Client: The target is a DUF6471 domain-containing protein from Pseudomonadota, possibly just one domain of it: MDWNKEARRVLRFEMKIREIGYKELLKRLNSIDVTNETERSIASKVSRGTFSAAFFLQCMRAMGVSALDVSGDPVTSVKKNE

The starting antibody Fv is: VH: EVQLVESGAEVKKPGSSVKVSCKASGGIFSNYALTWVRQAPGQGLEWVGGFDLKFGVTNYAQKFQGRVTITADESTSTAYMELTSLTSEDTAVYYCARKYLYDDDDDYPWGQGTLVTVSS VL: DIQLTQSPSSLSASVGDRVTITCQASQDVNYFVNWYQQKPGKAPNLLIYDANFLQTGVPSRFRGSGSGTDFTFTISSLQPEDIATYYCQQDSFRSSTFGQGTRLEIK

Predicted structure:
């Protein structure tokens, strides 16, 4: 599994279900005093999936995400036994 | 592997209704977001509506609001699209498709399409 | 409703050419744009999702880019099997709209 790809998938999913793009995410980050980003820097980080855990947590807080499902594969949770 | 199989072609009279089914196999149906797209003969793709079963959200294109109902039956892994007050302008192939939402490495198939012909 | 305008509506190109199709949204649609290929008599196939990510199994000659209102789809070196109609789609959580399509032919 490419874990950078998984990281970007998780972040992009939370953005998509909330209909938050890079411009709105920047605005929300600024509103919680995360002011060292630009629209371009956010897009680059989100696309690569190589962002820090701190950046990830800032994004989650800014979007109001309260819980994450990190299983990544609902099928494997169903097919645990034979 | 996810597969979507739609119900057979239908011929309908103006003013009637049609209900197209879309049976899913593979994967976990409750995690699906499905969408309905139609294509009139020789024309482009037109979004009708969709649902996300996990979040219980259903949305319709404004053009179809009031005439379309999209539902699902989890026990049979089947989605339905019902369109009422049909006119000849509703003649089209109706596709169901799995909507991309959150898994970059999953399958996003389309059904084979259901031809609905509305003629007097 | 959001409108998507594709350009050109049709084009003809030679094998090996670089092909570019654009999609312009009537309002900001973030990065929530997909690209589909449809061959005659077949259902559409997803090629590109969320503006620039390649769907599994799709050849790397296909690329997407853009954000906001202006999106671009490119085939770096056209192949005979790429004869199809191509559609952009804005696909948010709550709504969707397709462009009118671009018919691609091989000279």
């Amino acid at each position: 599994m490419d874990w950078n790809k998984e990281a970007r998938r998780v972040l992009r999913f939370e953005m998509k279900i909330r209909e938050i793009g890079y411009k709105e995410l920047l605005k929300r980050l600024n509103s919680i005093d995360v002011t060292n980003e630009t629209e371009r820097s956010i897009a680059s980080k989100v696309s690569r999936g190589t962002f820090s855990a701190a950046f990830f947590l800032q994004c989650m807080r800014a979007m109001g995400v309260s819980a994450l499902d990190v299983s990544g594969d609902p099928v494997t949770s169903v097919k645990k036994n034979e | 592997e996810v597969q979507l199989v739609e119900s057979g072609a239908e011929v309908k009279k103006p003013g009637s209704s049609v209900k197209v089914s879309c049976k899913a196999s593979g994967g976990i149906f409750s995690n699906y977001a499905l969408t309905w797209v139609r294509q009139a003969p020789g024309q482009g793709l037109e979004w009708v509506g969709g649902f996300d079963l996990k979040f219980g959200v259903t949305n319709y294109a404004q053009k179809f609001q009031g005439r379309v109902t999209i539902t699902a039956d989890e026990s049979t892994s089947t989605a339905y699209m019902e369109l009422t007050s049909l006119t000849s302008e509703d003649t089209a192939v109706y596709y169901c498709a799995r909507k991309y939402l959150y898994d970059d490495d999953d399958d996003y198939p389309w059904g084979q399409g259901t031809l609905v012909t509305v003629s007097s | 409703d959001i409108q998507l305008t594709q350009s050109p509506s049709s084009l003809s190109a030679s094998v090996g050419d670089r092909v570019t199709i654009t999609c312009q949204a009537s309002q900001d649609v973030n990065y929530f744009v997909n690209w589909y290929q449809q061959k005659p008599g077949k259902a559409p196939n997803l090629l590109i999702y969320d503006a620039n990510f390649l769907q599994t199994g799709v050849p790397s000659r296909f690329r997407g880019s853009g954000s906001g209102t202006d999106f671009t789809f490119t085939i770096s070196s056209l192949q005979p099997e790429d004869i199809a109609t191509y559609y952009c789609q804005q696909d948010s959580f709550r709504s969707s709209t397709f462009g009118q399509g671009t018919r691609l032919e091989i000279k």

Where is the site?

Consultant: It spans a largely basic helical stretch from K5 to I17, the loop at E19 to G21, and nearby Y22, S47, D73 and P74. Binder residues carry HC or LC for heavy or light chain, numbered sequentially along each; all others are the target's. Nothing here has been made or tested, so structures and outcomes alike are predictions.

Client: Taking the start as the reference, is HC I28S, HC Y102G and LC N30F a downgrade?

Consultant: Yes, a large predicted downgrade. HC I28 has no lasting contact, but HC Y102 rests on F13 and LC N30 on G21. Glycine removes a ring from a hydrophobic contact, a plausible cost, though no reliable pose emerges to confirm it.

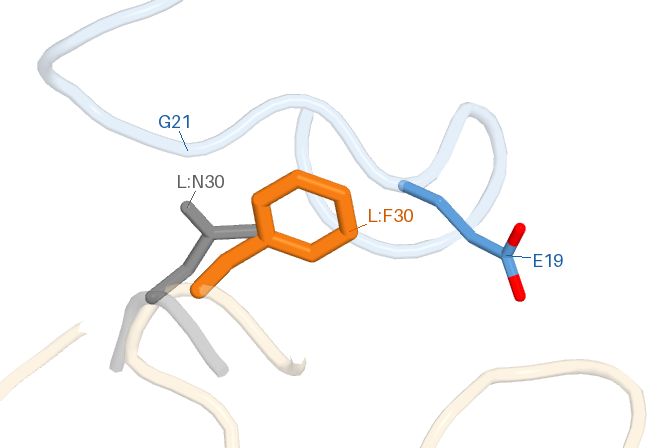
LC N30F near target E19 and G21, with the old side chain gray, the new one orange and target residues blue. The close-ups each come from a single predicted structure, whose polar contacts are dashed; a bond that most other predictions lack is treated as absent in the text.

Client: How do HC L101V, LC Y31M and LC F93G alter recognition?

Consultant: Predicted recognition worsens. HC L101 lies against K16, LC Y31 against R12, M15 and Y22, and LC F93 against I17. The replacements shorten or remove these nonpolar surfaces, and the complex becomes uncertain.

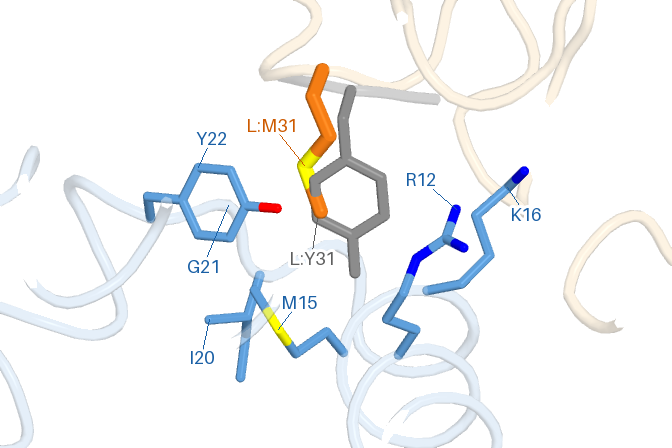
LC Y31M near target R12, M15 and Y22.

Client: How does binding shift with LC S92H, LC F93Y and LC R94G?

Consultant: It is predicted to shift sharply downward. In this CDR-L3 stretch, LC S92 and the LC R94 backbone hydrogen-bond to E19, while LC F93 meets I17. Glycine may loosen the loop, but the variant's placement is too doubtful to tell.

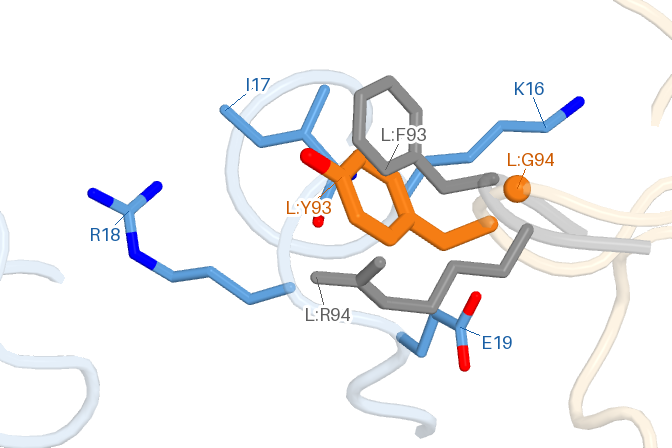
LC F93Y and LC R94G, laid onto the earlier design's pose, near target I17 and E19.

Client: Should HC G27F, HC N31L and LC D50N count as a downgrade?

Consultant: Yes, a severe one in the model, with no dependable pose. HC G27 has no regular partner and HC N31 touches P74. LC D50 forms salt bridges with R12 and K16, which neutral asparagine cannot, so I suspect the lost charge.

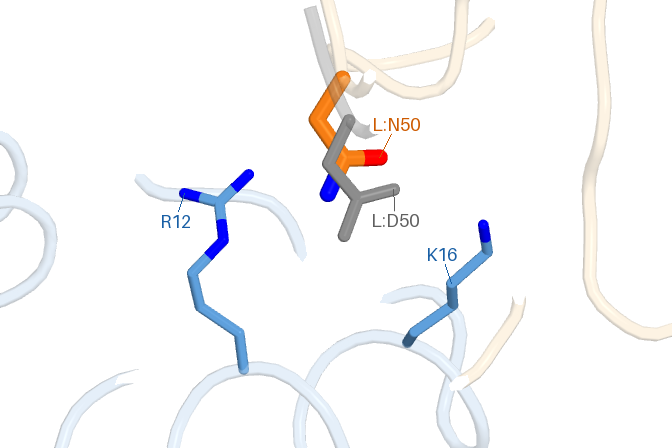
LC D50N near target R12 and K16.

Client: What do HC Y100K, HC L101N and LC F32N do to recognition?

Consultant: Modelled recognition worsens. HC position 100 only grazes K16 either way. HC L101 and LC F32 both press against K16, the latter also against E19, whereas the asparagines just brush K16. The CDR-L3 hydrogen bonds to E19 also vanish. Lysine's long hydrocarbon stem probably prefers nonpolar neighbours.

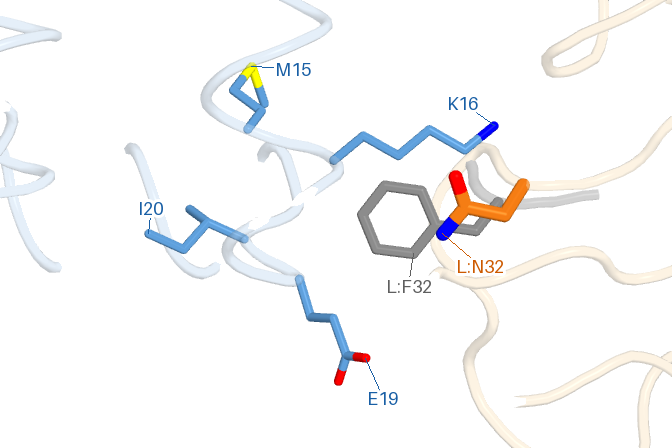
LC F32N near target K16 and E19.

Client: Does binding shift with HC Y102M, LC F53I and LC S92I?

Consultant: Computed binding falls steeply. The design removes the HC Y102 ring from F13, the LC F53 ring from R8, R12 and S47, and the LC S92 hydroxyl from beside E19. Without a trustworthy pose, I cannot rank those losses.

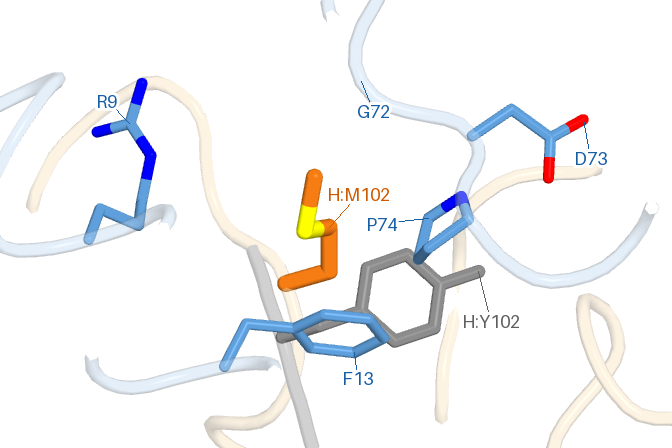
HC Y102M near target R9 and F13.

Client: Are LC Y31I and LC F93L a step down?

Consultant: Yes, a long way down by prediction, and the docking is unresolved. Both remain hydrophobic, so a flat ring may matter against R12, M15 and Y22, against I17, or in both places.

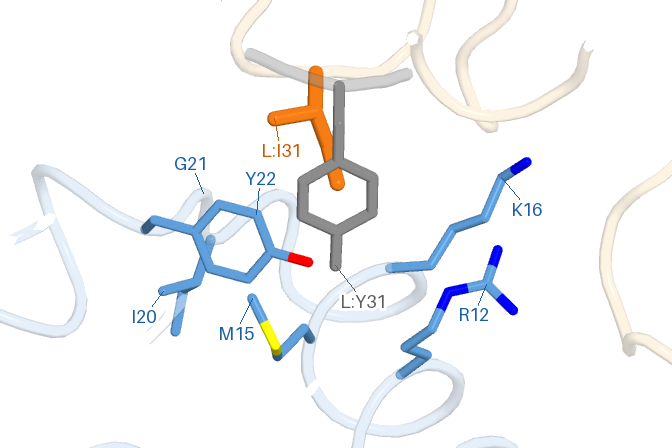
LC Y31I near target R12, M15 and Y22.

Client: How is recognition affected by HC N31Y and LC F53L?

Consultant: Predicted recognition is essentially unchanged, so the reference stays. HC position 31 trades P74 for a glancing contact with T76, and LC L53 only skims R8 and R12. HC L101 gains contact with F13, perhaps compensating.

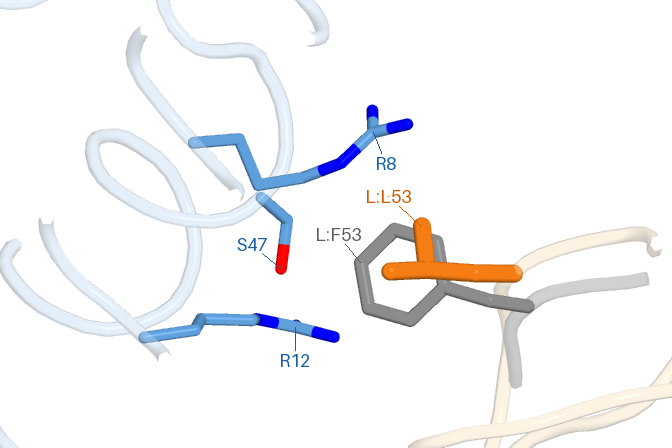
LC F53L near target R8, R12 and S47.

Client: Which way does binding move with HC Y100N, HC D105S and LC Y31R?

Consultant: Far downward in the prediction, leaving no credible pose. HC Y100 only grazes K16, but HC D105 gives up a salt bridge with K5, and LC R31 puts positive charge where a ring meets R12. Repulsion may contribute.

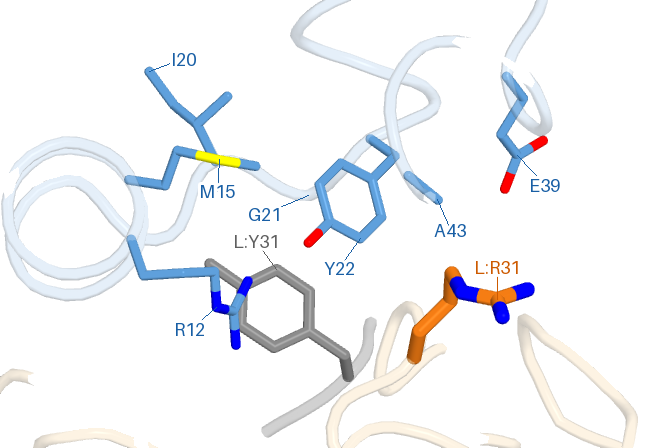
LC Y31R near target R12, M15 and Y22.

Client: Is the design with HC N31K and LC Y31F a downgrade?

Consultant: No, a predicted upgrade, and it becomes the reference. HC K31 leaves P74 and just reaches acidic D73. LC F31 keeps the ring against R12, M15 and Y22 without the hydroxyl. The pose moves and LC S92 loses its hydrogen bond to E19. Either replacement could be responsible for the gain.

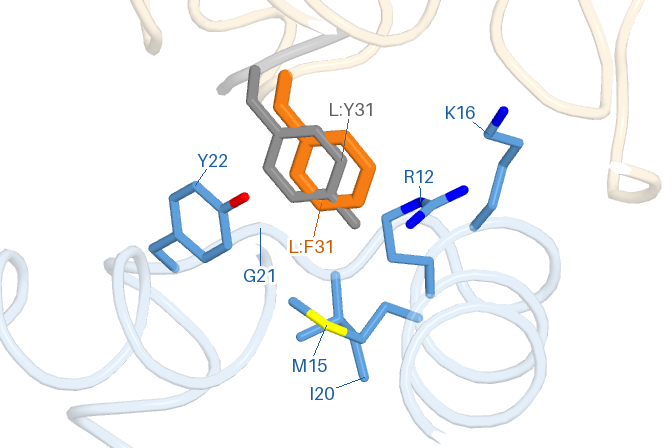
LC Y31F near target R12, M15 and Y22.

Client: How do LC Y49E and LC S92Q change recognition?

Consultant: It is expected to worsen. Framework residue LC E49 turns a faint contact with R12 into a salt bridge, and LC Q92 brushes K16 as well as E19. But the pose shifts and LC R94 loses a salt bridge to E19, apparently a poor exchange.

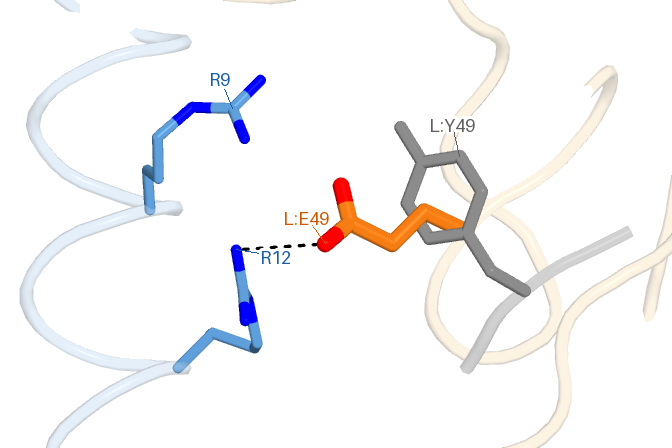
LC Y49E near target R9 and R12.

Client: What happens to binding with HC F55M and LC F31Y?

Consultant: Predicted binding drops. HC F55 sits against F13, while methionine only skims F13 and V75. Tyrosine at LC position 31 keeps Y22 but loses R12 and M15. A salt bridge gained between HC D104 and R8 seems insufficient to offset that.

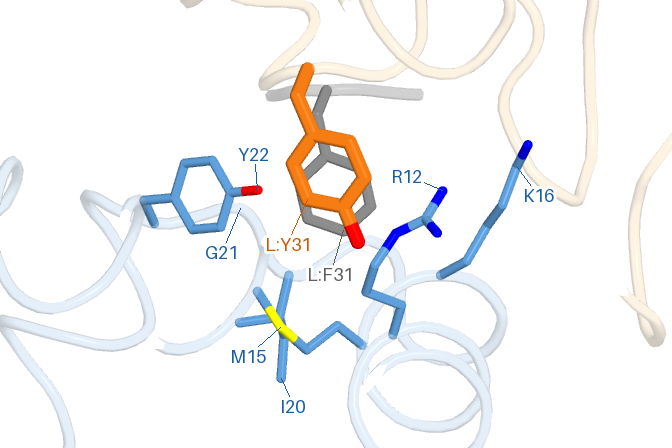
LC F31Y near target R12, M15 and Y22.

Client: Would HC D106E and LC F32I be a downgrade?

Consultant: Yes, a predicted downgrade. HC position 106 makes no persistent contact either way. LC I32 retains K16 but loses E19, suggesting that the broader ring is needed to span both.

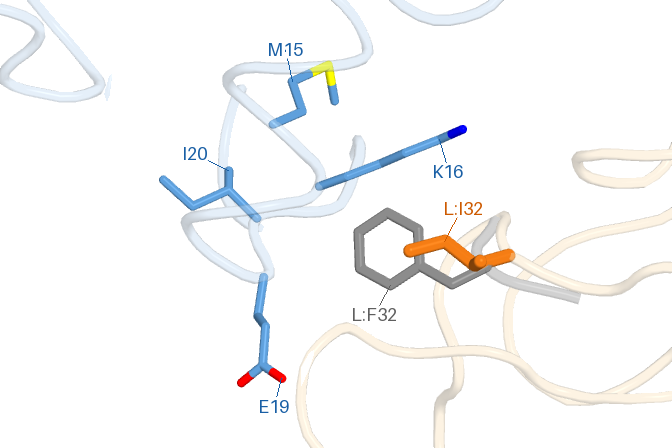
LC F32I near target K16 and E19.

Client: How does recognition respond to HC Y102H and LC F31S?

Consultant: It worsens greatly in the model. HC H102 still rests on F13. LC S31 hydrogen-bonds to R12 but abandons M15 and Y22, and the pose moves. A polar bond seems a poor substitute for the ring's coverage.

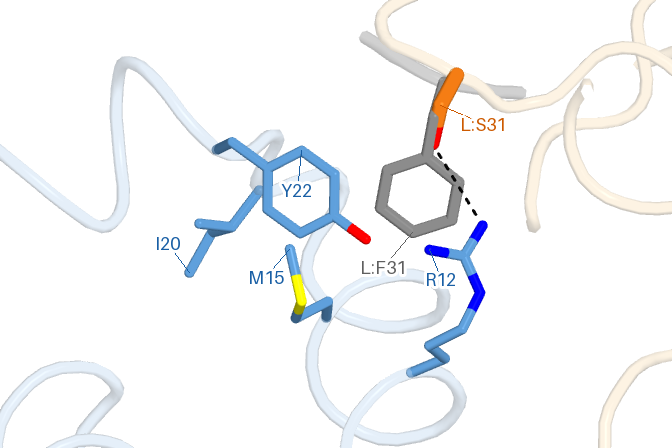
LC F31S near target R12, M15 and Y22.

Client: Does binding shift with HC Y100H, HC D105N and HC D107N?

Consultant: It is predicted to shift upward, making this the reference. HC Y100 hydrogen-bonds to R12 in the previous reference; histidine instead bonds to K16, including through the backbone. HC N105 trades the K5 salt bridge for a hydrogen bond, and HC position 107 remains unengaged. HC F55 gains I17, while LC S92 and the LC F93 backbone bond to E19. The loops may seat better, though no replacement is isolated.

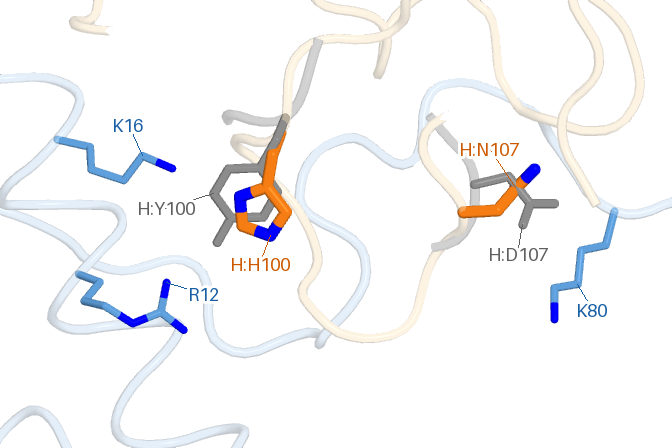
HC Y100H and HC D107N with target R12, K16 and K80.

Client: Do LC N30F and LC F31Y amount to a downgrade?

Consultant: Yes, a large computed one. LC F30 still meets G21, but LC Y31 holds only R12 and Y22, losing M15 and K16. The pose shifts, and CDR-H3 loses hydrogen bonds to K16 and R9. Added bulk in CDR-L1 may displace the binder.

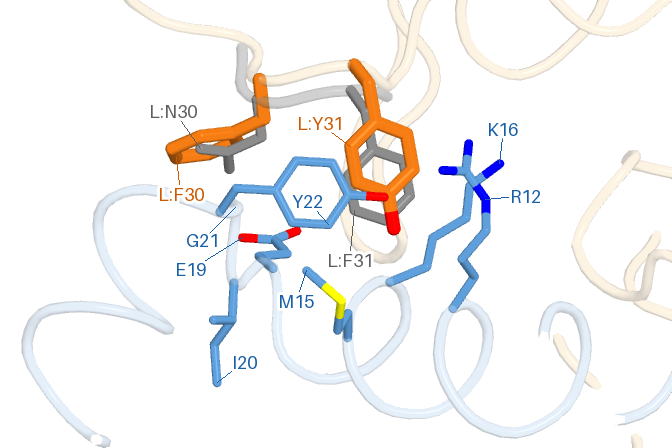
LC F31Y and LC N30F near target R12, M15, G21 and Y22.

Client: What do HC N105W, LC F32H and LC T56Q mean for recognition?

Consultant: Predicted recognition is much worse. HC W105 loses the K5 hydrogen bond, and the previously unengaged LC position 56 only brushes K5. LC H32 keeps K16 but not E19, as isoleucine does. Bonds from HC Y102 to R9 and HC D104 to R12 also disappear, so the disturbance seems to spread.

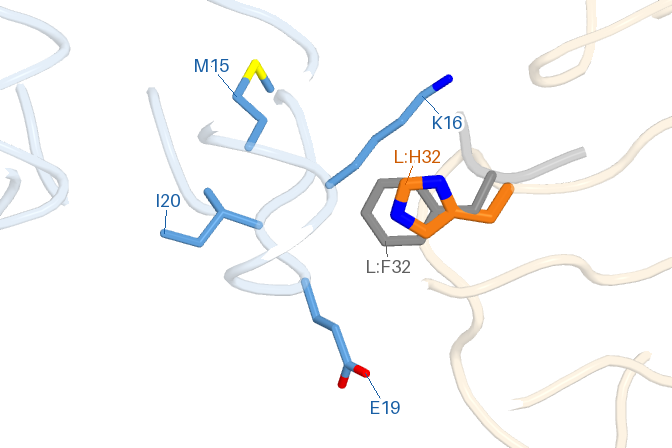
LC F32H near target K16 and E19.

Client: And how does binding shift with HC K31N and HC N105D?

Consultant: Downward, by prediction. Restoring these starting residues swaps the reference's salt bridge between HC K31 and D73 for contact with P74. HC D105 fails to hold K5 despite its charge, and HC D104 loses R9. That supports the reference's pair without separating their contributions.

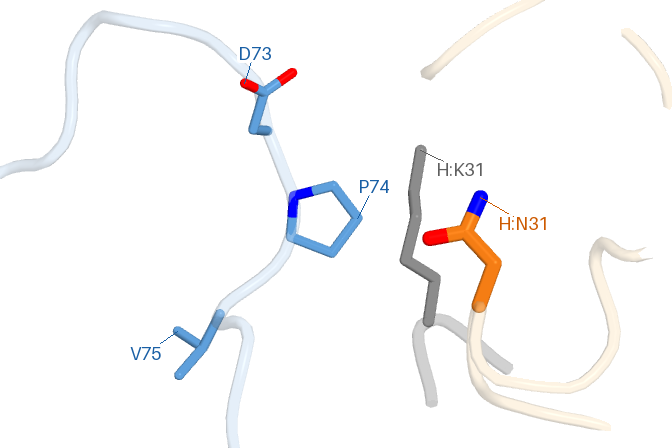
HC K31N near target D73 and P74.

Client: Which design is best overall?

Consultant: The one carrying HC N31K, HC Y100H, HC D105N, HC D107N and LC Y31F. It is predicted to bind far better than the start, with a confidently modelled interface: VH: EVQLVESGAEVKKPGSSVKVSCKASGGIFSKYALTWVRQAPGQGLEWVGGFDLKFGVTNYAQKFQGRVTITADESTSTAYMELTSLTSEDTAVYYCARKHLYDDNDNYPWGQGTLVTVSS VL: DIQLTQSPSSLSASVGDRVTITCQASQDVNFFVNWYQQKPGKAPNLLIYDANFLQTGVPSRFRGSGSGTDFTFTISSLQPEDIATYYCQQDSFRSSTFGQGTRLEIK

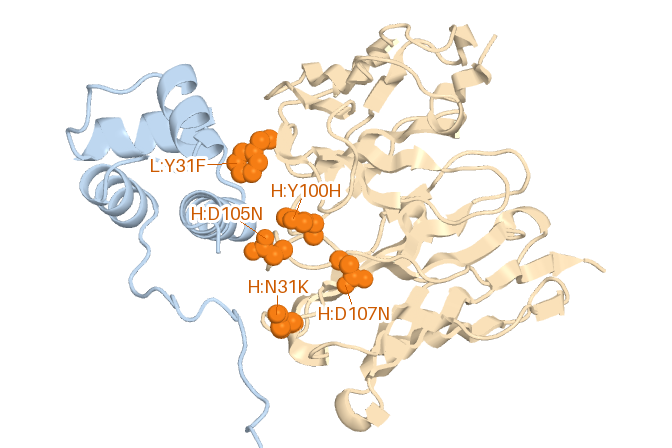
The whole final complex, with the target pale blue, the binder pale orange and side chains differing from the start as orange spheres.

Client: So what does this target want from a binder?

Consultant: The predictions favor rings against its hydrophobic residues and long side chains: phenylalanine at LC 31 over R12, M15, K16 and Y22, LC F32 across K16 and E19, LC F93 on I17, and HC F55, HC L101 and HC Y102 around F13. They also favor well-placed polar partners: acidic LC D50 for R12 and K16, HC D104 for R12, basic HC K31 for D73, HC H100 for K16, neutral HC N105 for K5, and LC S92 with the neighbouring backbone for E19. LC F53 appears more tolerant.

Because the replacements come in groups, these preferences are inferences. The predictions argue against giving up the rings at LC 31 and LC 32, adding bulk at LC 30 or LC 92, neutralising LC D50, and assuming that more acidic residues must suit a basic site.